User: An arginine sits in a loop of my target, an archaeal UspA domain-containing protein, facing an antibody Fv. What would improve the antibody at this site?

Target: MQTFVLATNSETVSQTLCSYLEGVLDPEDSVYAVNSQPGGDRTPPDAVADGKAALEVVSDRLGDQVSVETYQIIRGNSPAEDIFDIAEEVDADELVIGVRKRSQTDRLIFGSVAQDIMRQSDYPMRVVPRD

Starting Fv: VH: DVQLQESGPSLVKPSQTLSLTCSVTGDSVSSGSWSWIRKFPGNRLEYMGYVSYDGGASYNPSLKSRISITRDTSKNQYYLDLNSVTTEDTATYYCANFDFDYWGQGTLVTVSA VL: DIVLTQSPATLSVTPGNSVSLSCRASQSVFKLLHWYQQKSHESPRLLIKYASELESGIPSRFRGRGRGTRFRLSINSVETEDFGMYFCQQGANYPPTFGGGTKLEIK

Folding the sequences together gives this model.
């Protein structure tokens, strides 16, 4: 039994992460999908809607196969702190994040949240690229 | 310090639109995000939604398309419109900031024929 | 939505005694659980944020603890000004939700 914590903020990221994980998960595994908004009281409503949709993709694609819980945090700590607090509470085995490629160079683009997670993590991580 | 004050009708008939105003002092409506919360008889609290510092809004899905939260930065106010009310919408309505550290005094709105 | 269940619904206490209020979440809310007090004819007042952080200006006789699905608010040596309603609120999953409240009343 393995426990994964996914960070996602868009349907596109969630589709990519789910496509990857469908080939990796066993039925007894657990998935915690997290949308943590870095803006706090400055979080745009569009970001809230996008995050909700992102979490629903994970529930819809993985929920029939494994245990899925979703969390949308708007009044939390920093996103990296929220991810690590969740990972500790659920005894996560791995963190899963998406990154973008630059279309013409195939270079990976890391947002500030992804960079913070990567710098501070004590957990094994899966970094799944997308366009 | 920030102060919030609700105003509007105390009695609304079924099927009408409930319209409330929150007046903000001690801070600019444009520099923060602002919420509406209601308390039903029996002390059940329900978060309704917020209007963002940029004027967009996000709503509790339980209220679907019945709710609109807007603001007027020139008056330093934000507003709640709740359409097609029923007696189940009878509650004390509070304005509050995004983090719920500041609340208005609350205004009781009764929905009755 | 995450359901928060508070118990007991009513708690009667003689001033000077200590009490503890319970809040249980239907799924983990980690540390993202906050406590509010509401006295008669007043607005809710934030007491404790993030399960255990005392809000500025709140007397130290209030203490919060818990993590995950089980949380408690303790009031050491209850004073007459403490009577009223107490609500927990979760911030782990939008939309925020509140518990049903505990009424603290004089015995």
């Amino acid at each position: 039994m393995q426990t994964f914590v996914l960070a996602t903020n868009s349907e596109t990221v969630s589709q990519t992460l789910c496509s990857y994980l469908e080939g990796v998960l066993d039925p007894e595994d657990s998935v915690y999908a997290v949308n943590s908004q870095p803006g706090g009281d400055r979080t745009p409503p569009d970001a809230v809607a996008d995050g909700k949709a992102a979490l629903e993709v994970v529930s819809d694609r993985l929920g029939d196969q494994v245990s899925v819980e979703t969390y949308q945090i708007i009044r939390g700590n920093s996103p990296a702190e929220d991810i690590f607090d969740i990972a500790e509470e659920v005894d996560a085995d791995e963190l899963v994040i998406g990154v973008r490629k630059r279309s013409q160079t195939d270079r990976l683009i890391f947002g500030s949240v992804a960079q913070d997670i990567m710098r501070q993590s004590d957990y094994p991580m899966r970094v799944v690229p997308r366009d | 310090d920030v102060q919030l004050q609700e105003s509007g009708p105390s009695l609304v008939k079924p099927s009408q639109t409930l319209s409330l105003t929150c007046s903000v002092t001690g801070d600019s409506v444009s520099s923060g995000s602002w919420s509406w919360i209601r308390k039903f008889p029996g002390n059940r609290l329900e978060y309704m939604g917020y209007v963002s510092y940029d004027g967009g809004a996000s709503y509790n899905p339980s209220l679907k398309s019945r709710i609109s939260i807007t603001r007027d930065t020139s008056k330093n106010q934000y507003y709640l419109d709740l359409n097609s009310v029923t007696t189940e919408d009878t509650a004390t309505y509070y304005c509050a900031n995004f983090d719920f550290d500041y609340w208005g005094q609350g205004t009781l709105v009764t929905v009755s024929a | 939505d995450i359901v928060l269940t508070q118990s007991p619904a009513t708690l009667s206490v003689t001033p000077g005694n200590s009490v503890s209020l319970s809040c249980r979440a239907s799924q983990s809310v980690f540390k993202l659980l906050h406590w509010y007090q509401q006295k008669s004819h007043e607005s809710p007042r934030l007491l404790i944020k993030y399960a255990s952080e005392l809000e500025s200006g709140i007397p130290s006789r209030f203490r919060g603890r818990g993590r995950g699905t089980r949380f408690r608010l303790s009031i050491n040596s209850v004073e007459t000004e403490d009577f009223g309603m107490y609500f927990c609120q979760q911030g782990a999953n939008y939309p925020p939700t509140f518990g049903g409240g505990t009424k603290l009343e004089i015995k």

Advisor: That is Arg75, which both antibody chains contact. All structures and binding effects here are computed predictions rather than measurements. Antibody residues carry H: or L: for the heavy or light chain, target residues have no prefix, and numbering is sequential along each chain.

User: H:Ser33 hydrogen-bonds to the Asp41 backbone. What does H:S33T do?

Advisor: The design ranks lower than the starting sequence, which stays the parent. Threonine keeps that bond and adds one to the Thr43 backbone, but H:Tyr50 trades its own Thr43 bond for one to Pro44, and H:Phe98 loses Gly40 and Asp41. The extra methyl group may shift how this target loop sits.

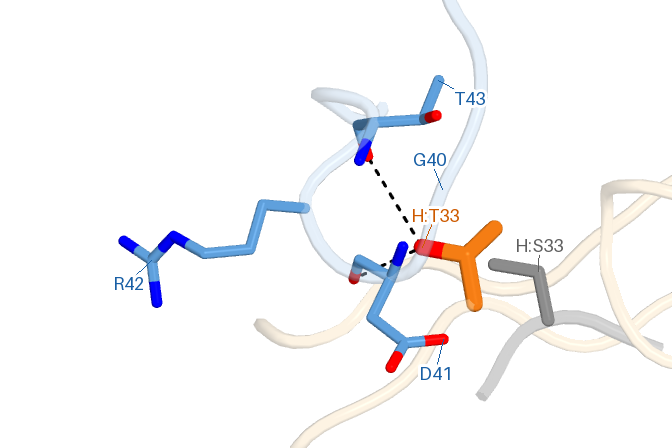
H:S33T beside Gly40, Asp41, Arg42 and Thr43, with the old side chain gray, the new one orange and target residues blue. Here and below, any dashes link polar atoms that lie close in one sampled model; the text goes by what most predictions agree on, which may be fewer bonds.

User: What about L:E53T, where the glutamate has no lasting target contact?

Advisor: It is predicted to be harmless but no improvement, and is not kept. Threonine also finds no steady partner, which probably explains the tie, although a salt bridge appears between H:Asp101 and Arg75.

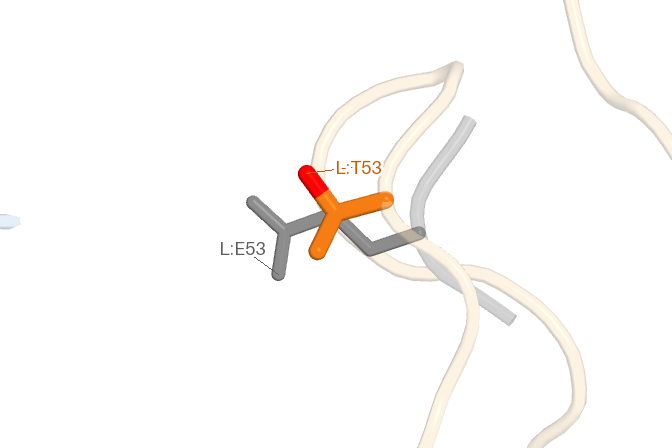
L:E53T, with no target residue near enough to show.

User: H:Ser52 rests against Pro45. How does H:S52D fare?

Advisor: It is predicted to bind far worse and is dropped. No reliable arrangement of the complex emerges, so the reason is a guess: a charged carboxylate may be costly to bury against a proline ring.

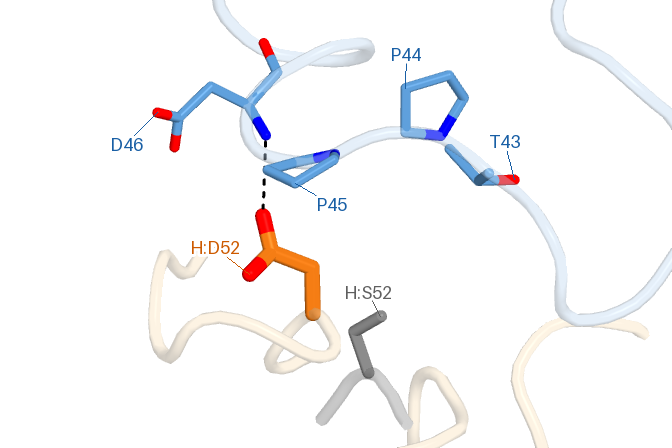
H:S52D near Thr43, Pro44, Pro45 and Asp46.

User: And H:S58A+L:G91D?

Advisor: H:Ser58 lies against Pro45, while L:Gly91 only grazes Gln72, Ile73 and Ile74. The pair ranks far higher and becomes the parent sequence. H:Ala58 meets both Pro45 and Val48, and L:Asp91 forms a salt bridge with Arg75. H:Phe98 and H:Phe100 now press against that arginine in place of H:Asp99 and L:His34, and L:Tyr50 bonds to its backbone. Charge pairing and a better nonpolar match are both plausible causes, but neither mutation is tested alone.

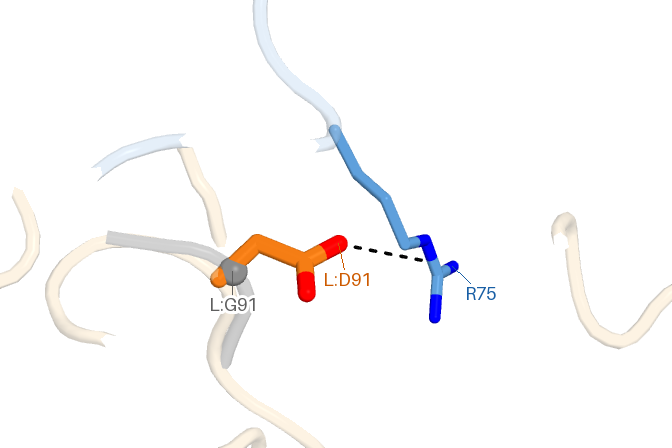
L:G91D beside Arg75.

User: With H:Phe100 against Arg75, what happens with H:F100L?

Advisor: It is predicted to destabilize the complex, so phenylalanine stays. Leucine still touches Arg75, and the contacts alone don't explain the drop. An aromatic face may suit the flat, positive guanidinium group better.

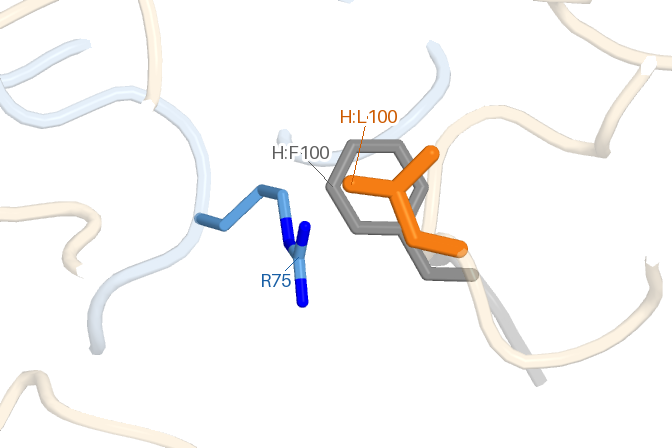
H:F100L beside Arg75.

User: H:Ala57 just brushes Pro45. What does H:A57L give?

Advisor: This design ranks lower and is set aside. Leucine makes no more contact than alanine, while neighboring H:Ala58 loses Pro45. The added bulk seems to disturb the local fit.

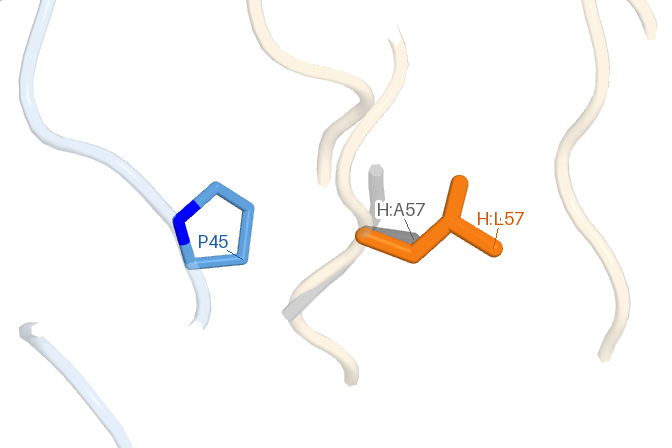
H:A57L near Pro45.

User: L:Asn93 touches Tyr71 and hydrogen-bonds to the Gln72 backbone. How about L:N93Y?

Advisor: It is predicted to be very harmful, and asparagine stays. The complex cannot be placed with confidence. Tyrosine probably cannot reproduce the short amide's bond to the target strand, and its ring may not fit.

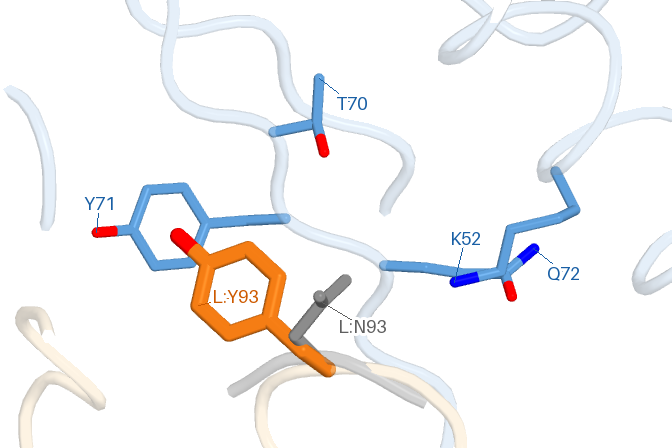
L:N93Y overlaid on the parent's pose, with Lys52, Thr70, Tyr71 and Gln72.

User: What does H:S31T+L:F30N do?

Advisor: H:Ser31 hardly reaches Arg42, whereas L:Phe30 nestles against Tyr71, Ile86 and Glu89. The design is predicted to bind worse, leaving the parent sequence unchanged. H:Thr31 remains marginal. L:Asn30 gives up the ring's contacts for Asp85, bonding to its backbone, and L:Arg67 gains a salt bridge with Glu88. These polar gains may not repay the lost hydrophobic contact, though the two mutations cannot be separated.

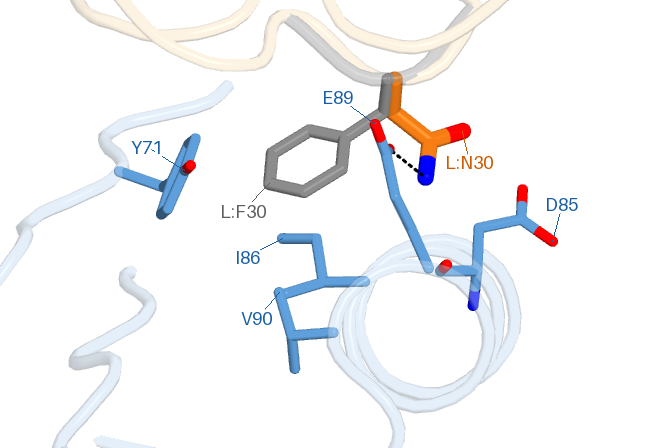
L:F30N among Tyr71, Asp85, Ile86, Glu89 and Val90.

User: And H:Y50A+H:F100H+L:F30S?

Advisor: In the parent sequence, H:Tyr50 bonds to the Thr43 backbone, H:Phe100 meets Arg75, and L:Phe30 covers Tyr71, Ile86 and Glu89. The combination ranks far lower and is discarded. There is no trustworthy structure to inspect, but shrinking three aromatic side chains plausibly undermines several parts of the interface at once.

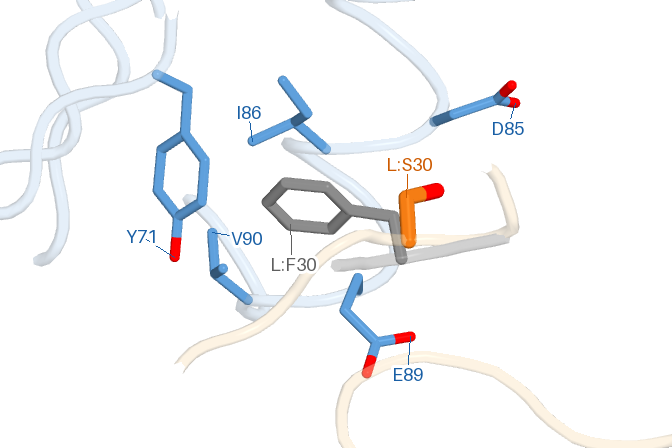
L:F30S overlaid on the parent's pose, with Tyr71, Asp85, Ile86, Glu89 and Val90.

User: H:Tyr53 leans on Arg42. What comes of H:Y53F?

Advisor: It is predicted to stabilize the complex and joins the parent sequence. Phenylalanine keeps the same Arg42 contact, so the contacts don't account for the gain. Perhaps the hydroxyl costs some solvation without finding a partner.

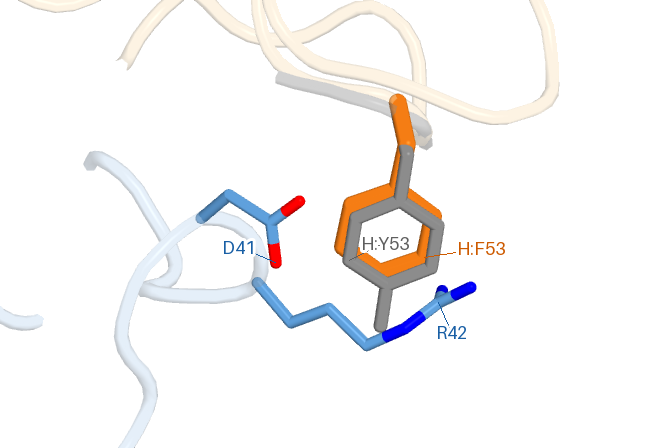
H:Y53F beside Asp41 and Arg42.

User: How does H:Y50R+L:Y94H compare?

Advisor: H:Tyr50 bonds to the Thr43 backbone and here touches Pro45. L:Tyr94 lies across Val48, Gln72 and Ile74, its backbone bonding to Lys52 and Gln72. The pair is predicted to be harmful and is not kept. Those hydrogen bonds survive, but H:Arg50 and H:Ala58 lose Pro45, and L:His94 misses Val48. Poorer coverage of this nonpolar patch is the likely cost.

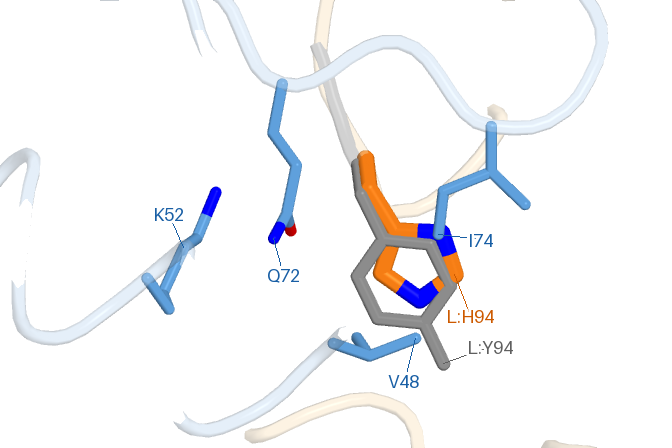
L:Y94H with Val48, Lys52, Gln72 and Ile74.

User: What about L:Q27K+L:D91W+L:Y94M?

Advisor: L:Gln27 touches and hydrogen-bonds to Tyr71, L:Asp91 pairs with Arg75, and L:Tyr94 spans Val48, Gln72 and Ile74. The design ranks about level, so the parent sequence stands. L:Lys27 forms a salt bridge with Glu69 and bonds to the Thr70 backbone. L:Met94 keeps the backbone bonds but loses Val48. L:Trp91 lies against Arg75, which loses H:Phe100 and now pairs with H:Asp99, although that aspartate also sits near the like-charged Asp41. Gains and losses may cancel.

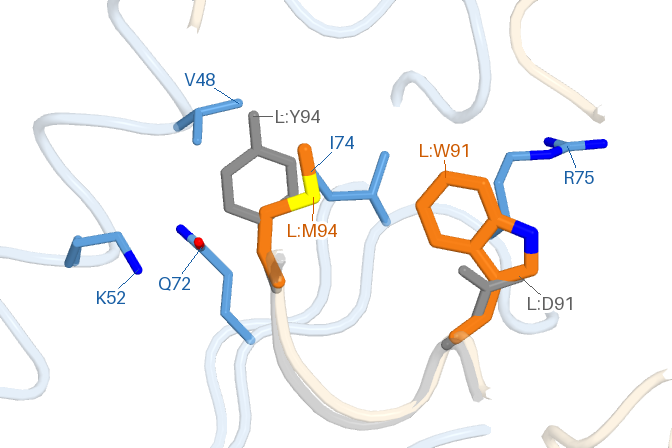
L:D91W+L:Y94M with Val48, Lys52, Gln72, Ile74 and Arg75.

User: H:Ser33 bonds to the Asp41 backbone, and the backbone of H:Asp99 bonds to Arg75. What does H:S33N+H:D99E do?

Advisor: It is predicted to destabilize the complex greatly and is dropped. Both bonds persist, and H:Asn33 adds contacts with Arg42 and Thr43, but H:Glu99 puts negative charge close to Asp41. Repulsion may contribute, as may the extra bulk at H:33, echoing threonine there.

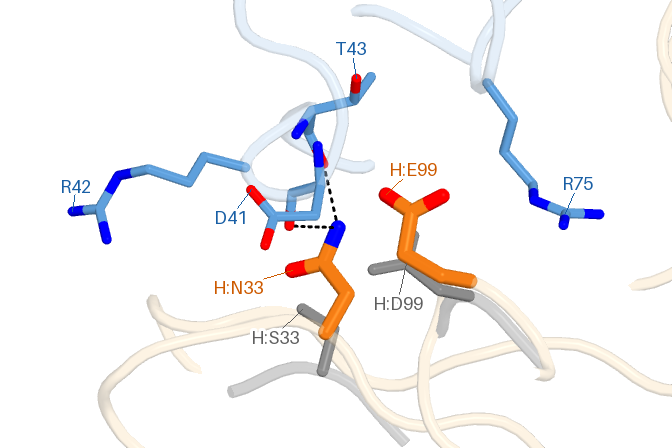
H:S33N+H:D99E with Asp41, Arg42, Thr43 and Arg75.

User: And H:D99Y+H:D101E+L:A51L?

Advisor: H:Asp99 has its backbone bond to Arg75, while H:Asp101 and L:Ala51 have no consistent target partner. The design is predicted to bind better and becomes the parent sequence. H:Tyr99 gives up the Arg75 bond, covers Gly40 and Asp41, and bonds to the Asp41 backbone. H:Ser33 and H:Ser52 gain bonds to the same loop's backbone, and L:Lys31 meets Asp85. H:Glu101 and L:Leu51 make no steady contact, so the neutral ring near Asp41 is a tempting explanation, but its effect is not isolated.

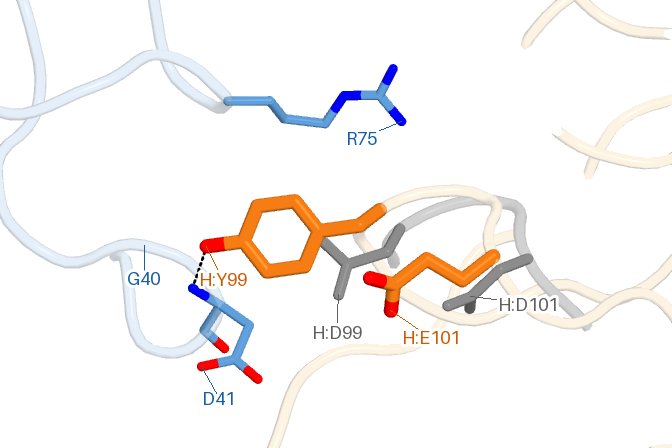
H:D99Y+H:D101E with Gly40, Asp41 and Arg75.

User: Which design is best overall?

Advisor: The one carrying H:Y53F+H:S58A+H:D99Y+H:D101E+L:A51L+L:G91D. It ranks far higher than the start, and its interface is confidently predicted.

Final Fv: VH: DVQLQESGPSLVKPSQTLSLTCSVTGDSVSSGSWSWIRKFPGNRLEYMGYVSFDGGAAYNPSLKSRISITRDTSKNQYYLDLNSVTTEDTATYYCANFYFEYWGQGTLVTVSA VL: DIVLTQSPATLSVTPGNSVSLSCRASQSVFKLLHWYQQKSHESPRLLIKYLSELESGIPSRFRGRGRGTRFRLSINSVETEDFGMYFCQQDANYPPTFGGGTKLEIK

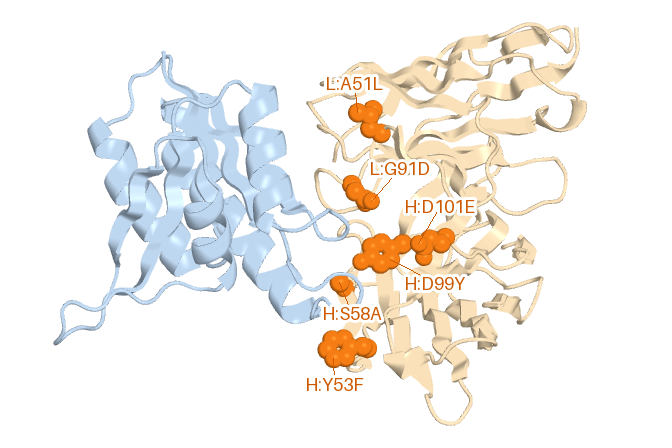
The whole final complex, with the target pale blue, the binder pale orange and side chains that differ from the start as orange spheres.

User: What does this target want from a binder?

Advisor: The predictions favor surrounding Arg75 with aromatic rings, H:Phe98 and H:Phe100, and an acidic partner. L:Asp91 supplies that charge, though a design pairing Arg75 with H:Asp99 ranks similarly.

Along Gly40 to Thr43, they favor small serines at H:33 and H:52 that bond to the target backbone, phenylalanine at H:53 against Arg42, and probably tyrosine at H:99. Pro45 and Val48 appear to prefer nonpolar cover from H:Tyr50, H:Ala58 and L:Tyr94. On the target strand, L:Asn93 and the backbone of L:94 hold Gln72, while the ring of L:Phe30 links Tyr71 to the Ile86 helix.

The predictions argue against extra bulk at H:33, H:57 or L:93, aspartate at H:52, and probably glutamate near Asp41. They also suggest that added hydrogen bonds are a poor trade when existing nonpolar contacts are lost.